# Mutating a minibinder against a PemK/MazF family toxin

The starting design is a 77-residue minibinder that lays its second helix and its closing loop against a type II toxin-antitoxin system PemK/MazF family toxin from Actinomycetes. All structures and binding effects here are predicted by computer, not measured in a laboratory.

Target: MSNRFFRGQIWAATLPGLSEEEFYLVISQNPRNHGLGTALVVRITSKVKPDLASIVRIPAGEPVRGRVLCDDIEEMRDADAHRLLGAFSPLTMRMVSRALRVALALD

Starting design: QPLSASFRSFLSPGEYAVLAAHFKYARKAYGDDPAFVARLDELNAAGDRAAFREMKELIIERFRGEEGFSPSDLDLA

Backbone model:
Amino acid sequence: MSNRFFRGQIWAATLPGLSEEEFYLVISQNPRNHGLGTALVVRITSKVKPDLASIVRIPAGEPVRGRVLCDDIEEMRDADAHRLLGAFSPLTMRMVSRALRVALALD
Amino acid sequence: QPLSASFRSFLSPGEYAVLAAHFKYARKAYGDDPAFVARLDELNAAGDRAAFREMKELIIERFRGEEGFSPSDLDLA
Repeated sequence: MSNRFFRGQIWAATLPGLSEEEFYLVISQNPRNHGLGTALVVRITSKVKPDLASIVRIPAGEPVRGRVLCDDIEEMRDADAHRLLGAFSPLTMRMVSRALRVALALD
Repeated sequence: QPLSASFRSFLSPGEYAVLAAHFKYARKAYGDDPAFVARLDELNAAGDRAAFREMKELIIERFRGEEGFSPSDLDLA
């Protein structure tokens, strides 16, 4: 239970108040996920989005396709998560880290 | 060259997925470093807990100082 969520994982989940299952990328650090039993996540969408520095186009060869909306940060609880879809490569996670810095105005 | 299924004997599916993503990327990104690839492949073939620990250390050291790399992502098992 305590080690369920690892940064870089992609989960199919239905968050509270939403009726549809979506794909979410775990962005929070592993010790935080372990200690709190939840994860901070960003949504993955198949929809076309503007070219913003906070939106990552997922490279070919990753477990899912689409775009990562790094400005759309939510909390995912254990009960919300349905199934593991895989994990992004370190390359894609570097792109996500850059996009999060933009979204949060961090250096 | 996929991550060995032997690692599943002591890693959860989620832990295995993260390690596999790092192994696959590291092997490709540094594919023109034959000593590194040979060592990764040796550890992959061994597939035990000692090989797992050494593989994590090898990948972390290879990526040391790379922008955006988070070594804590490999704090597995």

The binder's helix 2 touches target F6, Q9 and the stretch from G86 to R94, while helix 4 adds F63 against target P90. In the closing loop, binder E66, E67 and D73 form salt bridges with target R94, R98 and R7, respectively.

Each step mutates the binder and is compared with the baseline, the best design so far.

## Step 1: L to Y at position 76

Problem: What happens when L becomes Y near the end of the closing loop?

Solution: The mutant is predicted to bind worse. L76 rests against target F6, whereas the Y76 design has no reliable pose. The larger, polar-tipped ring may fit poorly here. L stays.

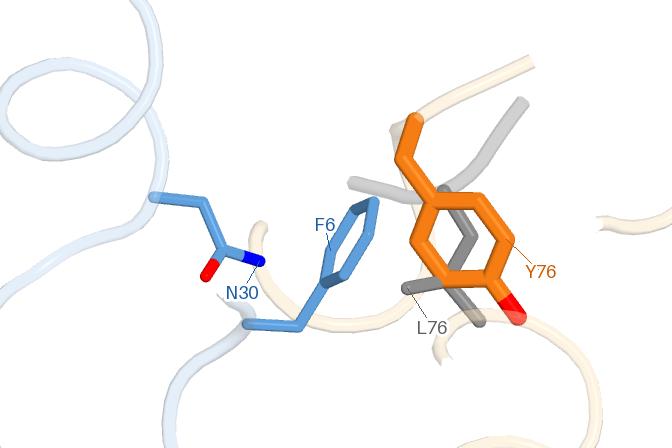
L to Y at position 76 near target F6 and N30, with the old side chain gray, the new one orange and target residues blue. The close-ups each come from a single predicted structure, whose polar contacts are dashed; some don't hold up in repeat predictions, and the text doesn't count them.

## Step 2: P to E at position 13

Problem: How does E compare with P early in helix 2?

Solution: Computed binding goes up. P13 only grazes target L84, but the longer E13 packs against it. Binder E67 also gains a backbone hydrogen bond to target R94. E13 enters the baseline.

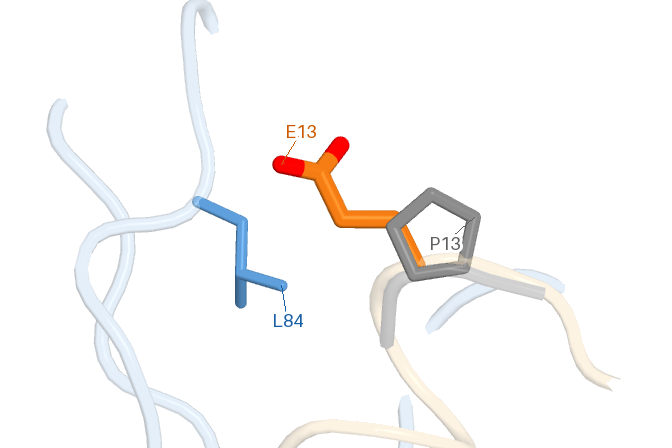
P to E at position 13, with target L84.

## Step 3: G to A at position 14

Problem: What does adding a methyl group here in helix 2 do?

Solution: The design is predicted to bind far worse. G14 hydrogen-bonds through its backbone to target Q9; with A, no dependable pose emerges. That close approach probably leaves no room for a side chain, so G remains.

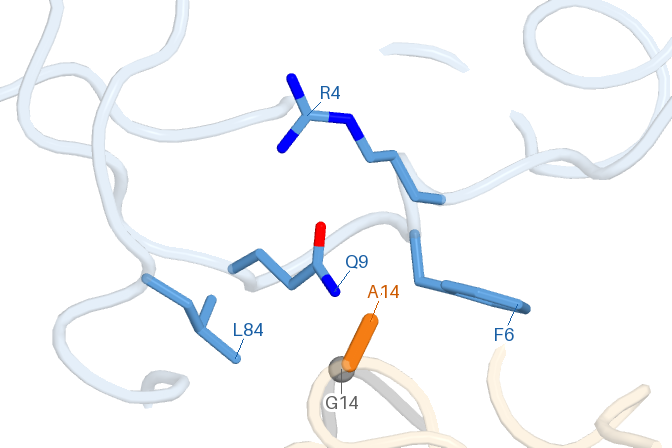
G to A at position 14, with target R4, F6, Q9 and L84.

## Step 4: E to D at position 67

Problem: Does shortening this loop acid matter?

Solution: Computed binding is about level. The backbone hydrogen bond from E67 to target R94 gives way to a salt bridge between D67 and target R98, apparently an even trade. The baseline keeps E.

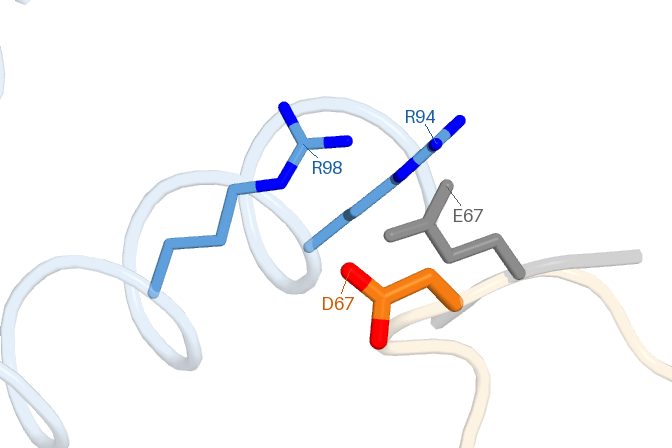
E to D at position 67, with target R94 and R98.

## Step 5: Y to D at position 25

Problem: What follows from replacing this helix 2 ring with an acid?

Solution: The mutant underperforms badly in silico. Y25 lies across target S89, P90 and L91 and hydrogen-bonds to R94. The D25 design cannot be placed with confidence, plausibly because a short, charged group cannot cover that largely nonpolar patch. Y stays.

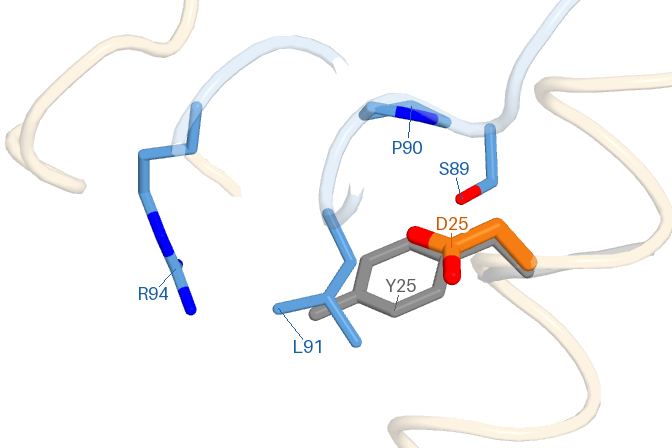
Y to D at position 25, with target S89, P90, L91 and R94.

## Step 6: E to Q at position 13

Problem: How does a neutral amide compare with the acid?

Solution: Predicted binding falls. Both residues pack on target L84, so the contacts do not explain it. The negative charge may suit this arginine-rich target. E is retained.

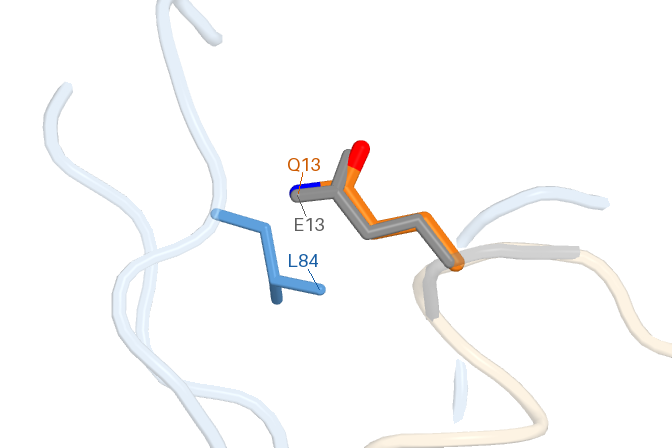
E to Q at position 13, with target L84.

## Step 7: S to T at position 72

Problem: What does a branched side chain do at this loop position?

Solution: Computed binding hardly moves. Both S and T hydrogen-bond to target N30 through the backbone, which the extra methyl group seems not to disturb. S stays.

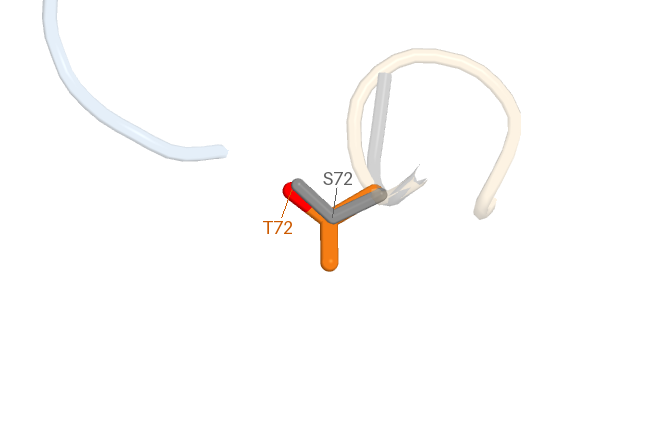
S to T at position 72, with no target residue close enough to draw.

## Step 8: A to V at position 17

Problem: How does a larger nonpolar residue fare here in helix 2?

Solution: It outperforms the baseline in silico. A17 touches only target G86, while V17 also reaches L84 and A87. Fuller coverage of this strand surface likely outweighs the loss of binder E67's backbone hydrogen bond to target R94. V17 is carried forward.

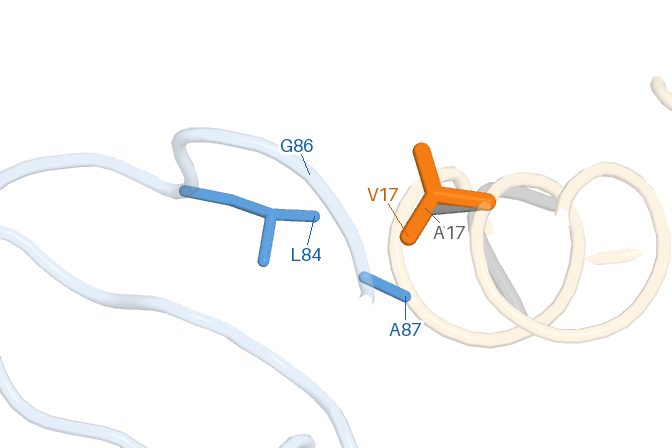
A to V at position 17, with target L84, G86 and A87.

## Step 9: S to A at position 6

Problem: Does removing a hydroxyl from helix 1 matter?

Solution: Predicted binding is essentially unchanged. Neither residue makes lasting contact with the target, and the baseline keeps S.

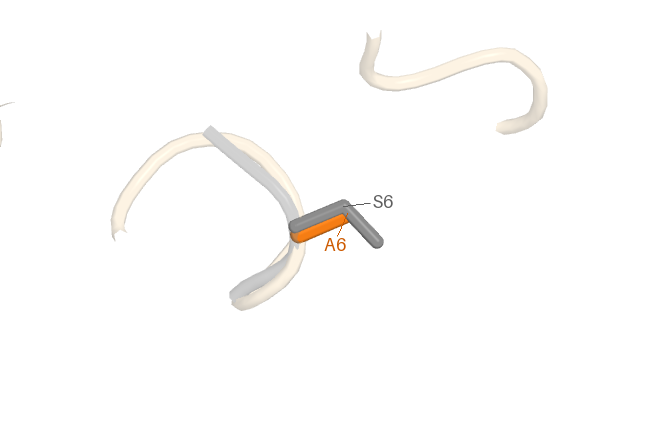
S to A at position 6, with no target residue close enough to draw.

## Step 10: Y to F at position 25

Problem: What if this ring loses its hydroxyl?

Solution: The design is predicted to bind worse. Both rings pack on target S89, P90 and L91, leaving the drop unexplained by the contacts. Y25's earlier hydrogen bond to target R94 hints at a role for the hydroxyl, although the current baseline lacks that bond. Y remains.

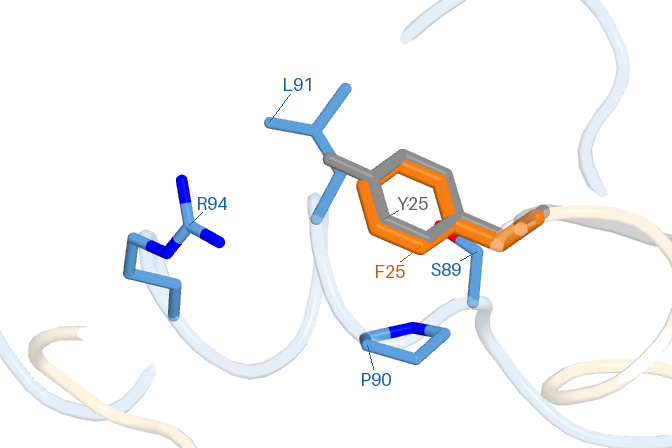
Y to F at position 25, with target S89, P90, L91 and R94.

## Step 11: K to R at position 24 and F to M at position 63

Problem: What do these mutations in helices 2 and 4 do together?

Solution: Computed binding rises. K24 brushes target G61, whereas R24 has no stable target contact. M63 packs on target P90, as F63 does. The contacts offer no clear reason, and neither mutation can be credited alone. Both join the baseline.

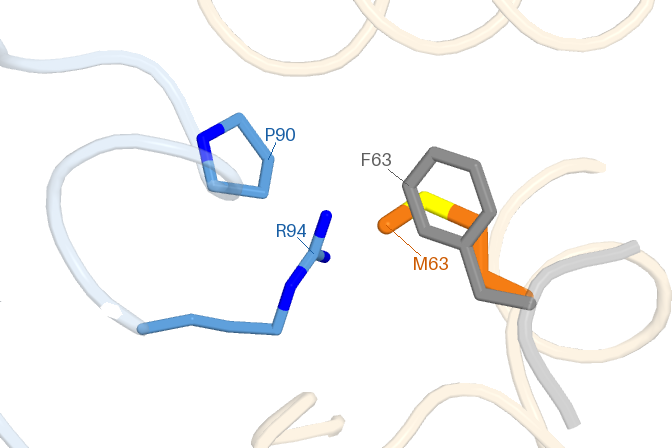
F to M at position 63, with target P90 and R94.

## Step 12: D to V at position 73

Problem: What happens when this loop acid becomes nonpolar?

Solution: Predicted binding drops sharply. D73 packs against target R7 and forms a salt bridge with it. V73 makes only a backbone hydrogen bond to target N30, which seems a poor substitute for the charge pair. D stays.

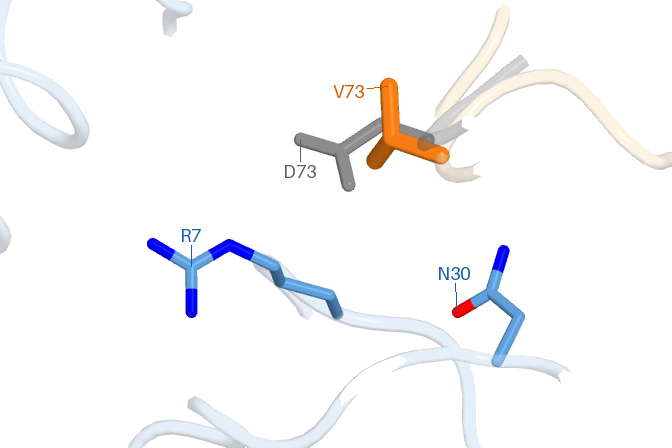
D to V at position 73, with target R7 and N30.

## Step 13: E to D at position 66

Problem: How does a shorter acid fare at this loop position?

Solution: It underperforms in silico. The salt bridge to target R94 survives, but binder E13 loses its packing on target L84. The shorter reach may shift the whole binder. E is kept.

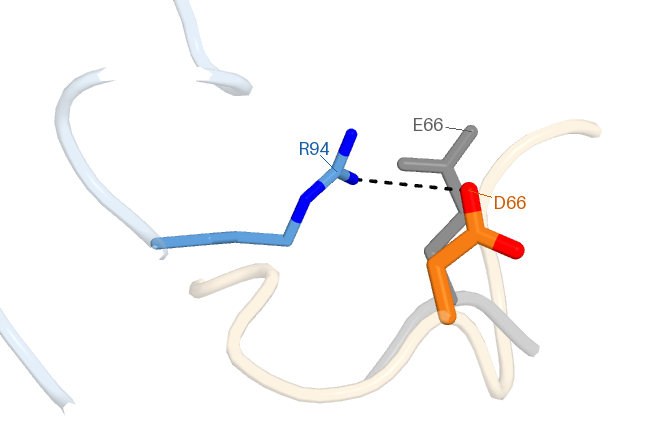
E to D at position 66, with target R94.

## Step 14: E to F at position 15

Problem: What does an aromatic ring do here in helix 2?

Solution: The mutant is predicted to bind much worse. F15 packs on target F6 just as E15 does, but binder L76 loses contact with F6, and binder E13 with target L84. The ring may crowd its neighbours, or the charge may be missed. E stays.

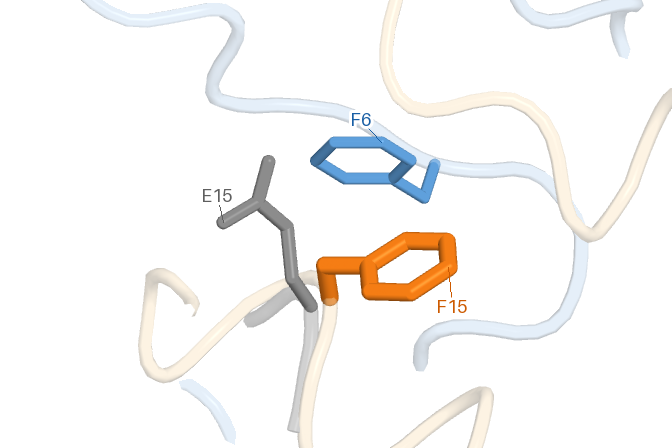
E to F at position 15, with target F6.

## Step 15: S to Y at position 70

Problem: How does a large ring compare with S in the closing loop?

Solution: The design is predicted to bind better. S70 scarcely reaches target R7, while Y70 packs on both R7 and Q29. A flat ring can lie along such long polar side chains, which may explain the gain. The baseline takes Y70.

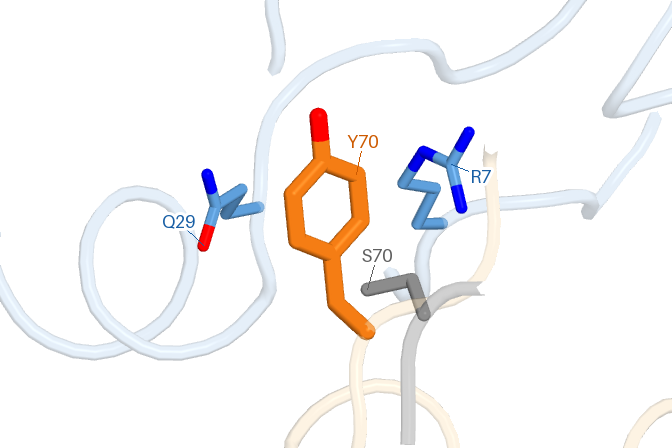
S to Y at position 70, with target R7 and Q29.

## Step 16: E to H at position 15 and A to M at position 21

Problem: What is the joint effect of these helix 2 mutations?

Solution: Computed binding goes down steeply. H15 keeps the contact with target F6. M21 extends beyond target A87 to F88 and S89, while binder V17 loses A87. Crowding or the lost charge could be responsible, and the two mutations cannot be separated. Neither is kept.

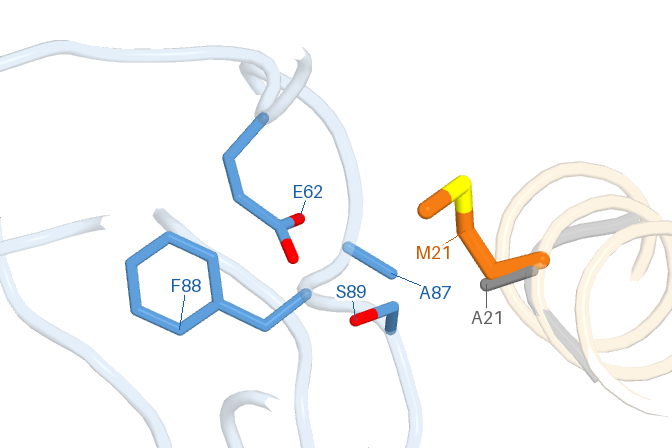
A to M at position 21, with target E62, A87, F88 and S89.

## Step 17: E to D at position 15

Problem: What if this residue is shortened but keeps its charge?

Solution: The two designs are about even in silico. D15 still packs on target F6, though binder D73 loses a backbone hydrogen bond to target N30. Set beside the F and H variants, this suggests a preference for an acid or for limited bulk. E remains.

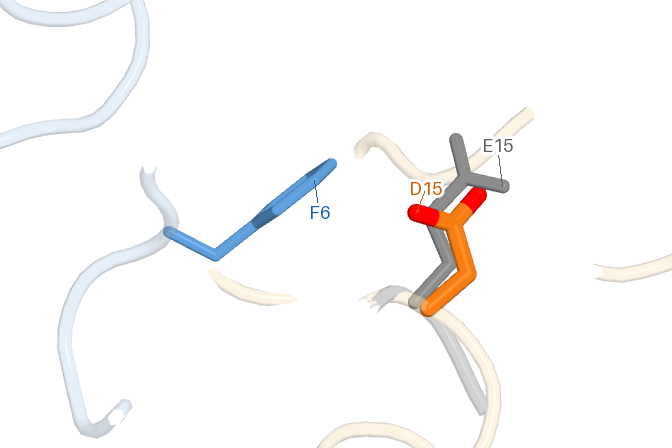
E to D at position 15, with target F6.

## Step 18: Y to I at position 70

Problem: How does a branched aliphatic residue compare with the ring?

Solution: Predicted binding declines. I70 keeps target R7 but misses Q29. Binder D73 gains packing on R7, yet binder E67 loses its packing on target R94 and R98 and its salt bridge to R101. The ring may help position the whole loop. Y stays.

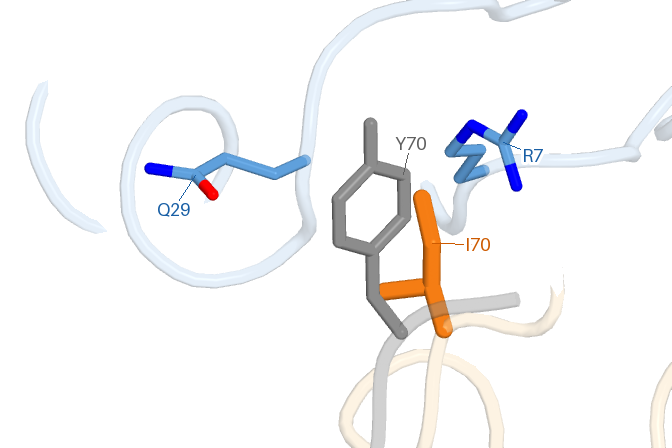
Y to I at position 70, with target R7 and Q29.

## Step 19: E to S at position 67 and S to Q at position 72

Problem: What do these loop mutations do in combination?

Solution: The pair underperforms in silico. E67 packs on target R94, R98 and R101 and salt-bridges R98 and R101; S67 merely skims R94. S72 has a backbone hydrogen bond to target N30 and packs on P31; Q72 hardly meets N30.

Binder Y25, G68 and D73 also lose hydrogen bonds, despite new contacts from Y25, Y70 and D73. Either mutation could drive the decline, and neither is kept.

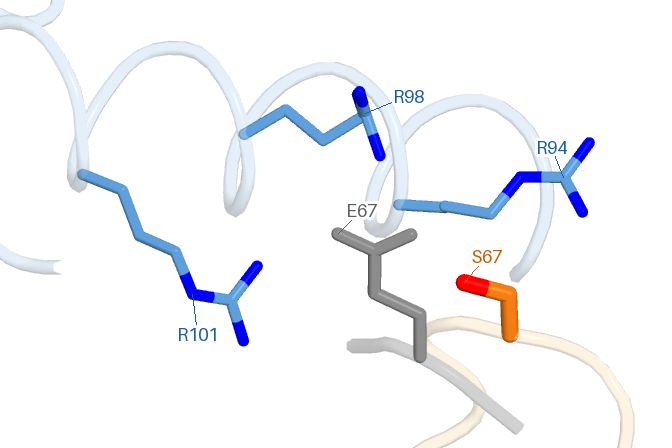
E to S at position 67, with target R94, R98 and R101.

## The final design

The best design comes from step 15 and carries E13, V17, R24, M63 and Y70. It is predicted to bind far better than the start, with a confidently modelled interface.

Final design: QPLSASFRSFLSEGEYVVLAAHFRYARKAYGDDPAFVARLDELNAAGDRAAFREMKELIIERMRGEEGFYPSDLDLA

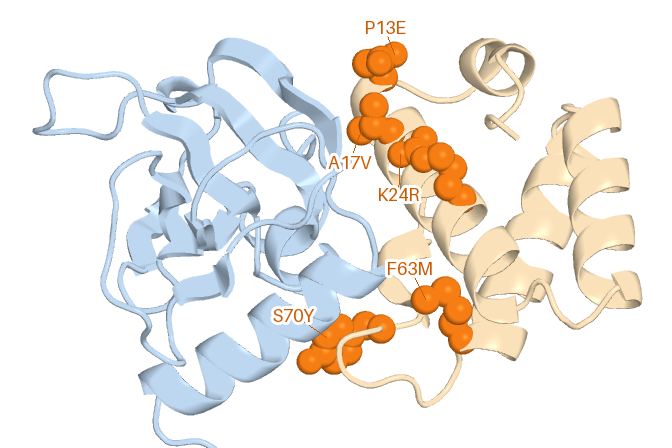
The final complex, with the target pale blue, the binder pale orange and side chains that differ from the start as orange spheres.

## What this target wants from a binder

Along helix 2, the predictions favor a close fit: G14 against target Q9, V17 over target L84, G86 and A87, and Y25, with its hydroxyl, by target P90, L91 and R94. They prefer E at position 13 and accept either acid at 15. Binder A21, H22 and M63 complete this surface, though none is tested alone.

In the loop, they favor acids facing arginines: E66 at target R94, E67 at R98 and R101, and D73 at R7. Binder Y70 supplies a ring against target R7 and Q29, and L76 covers target F6.

The predictions argue most strongly against a side chain at binder position 14, F at 15, D at 25, V at 73, and H15 combined with M21. They also disfavor shortening E66, trading Y70 for I, or enlarging L76 to Y.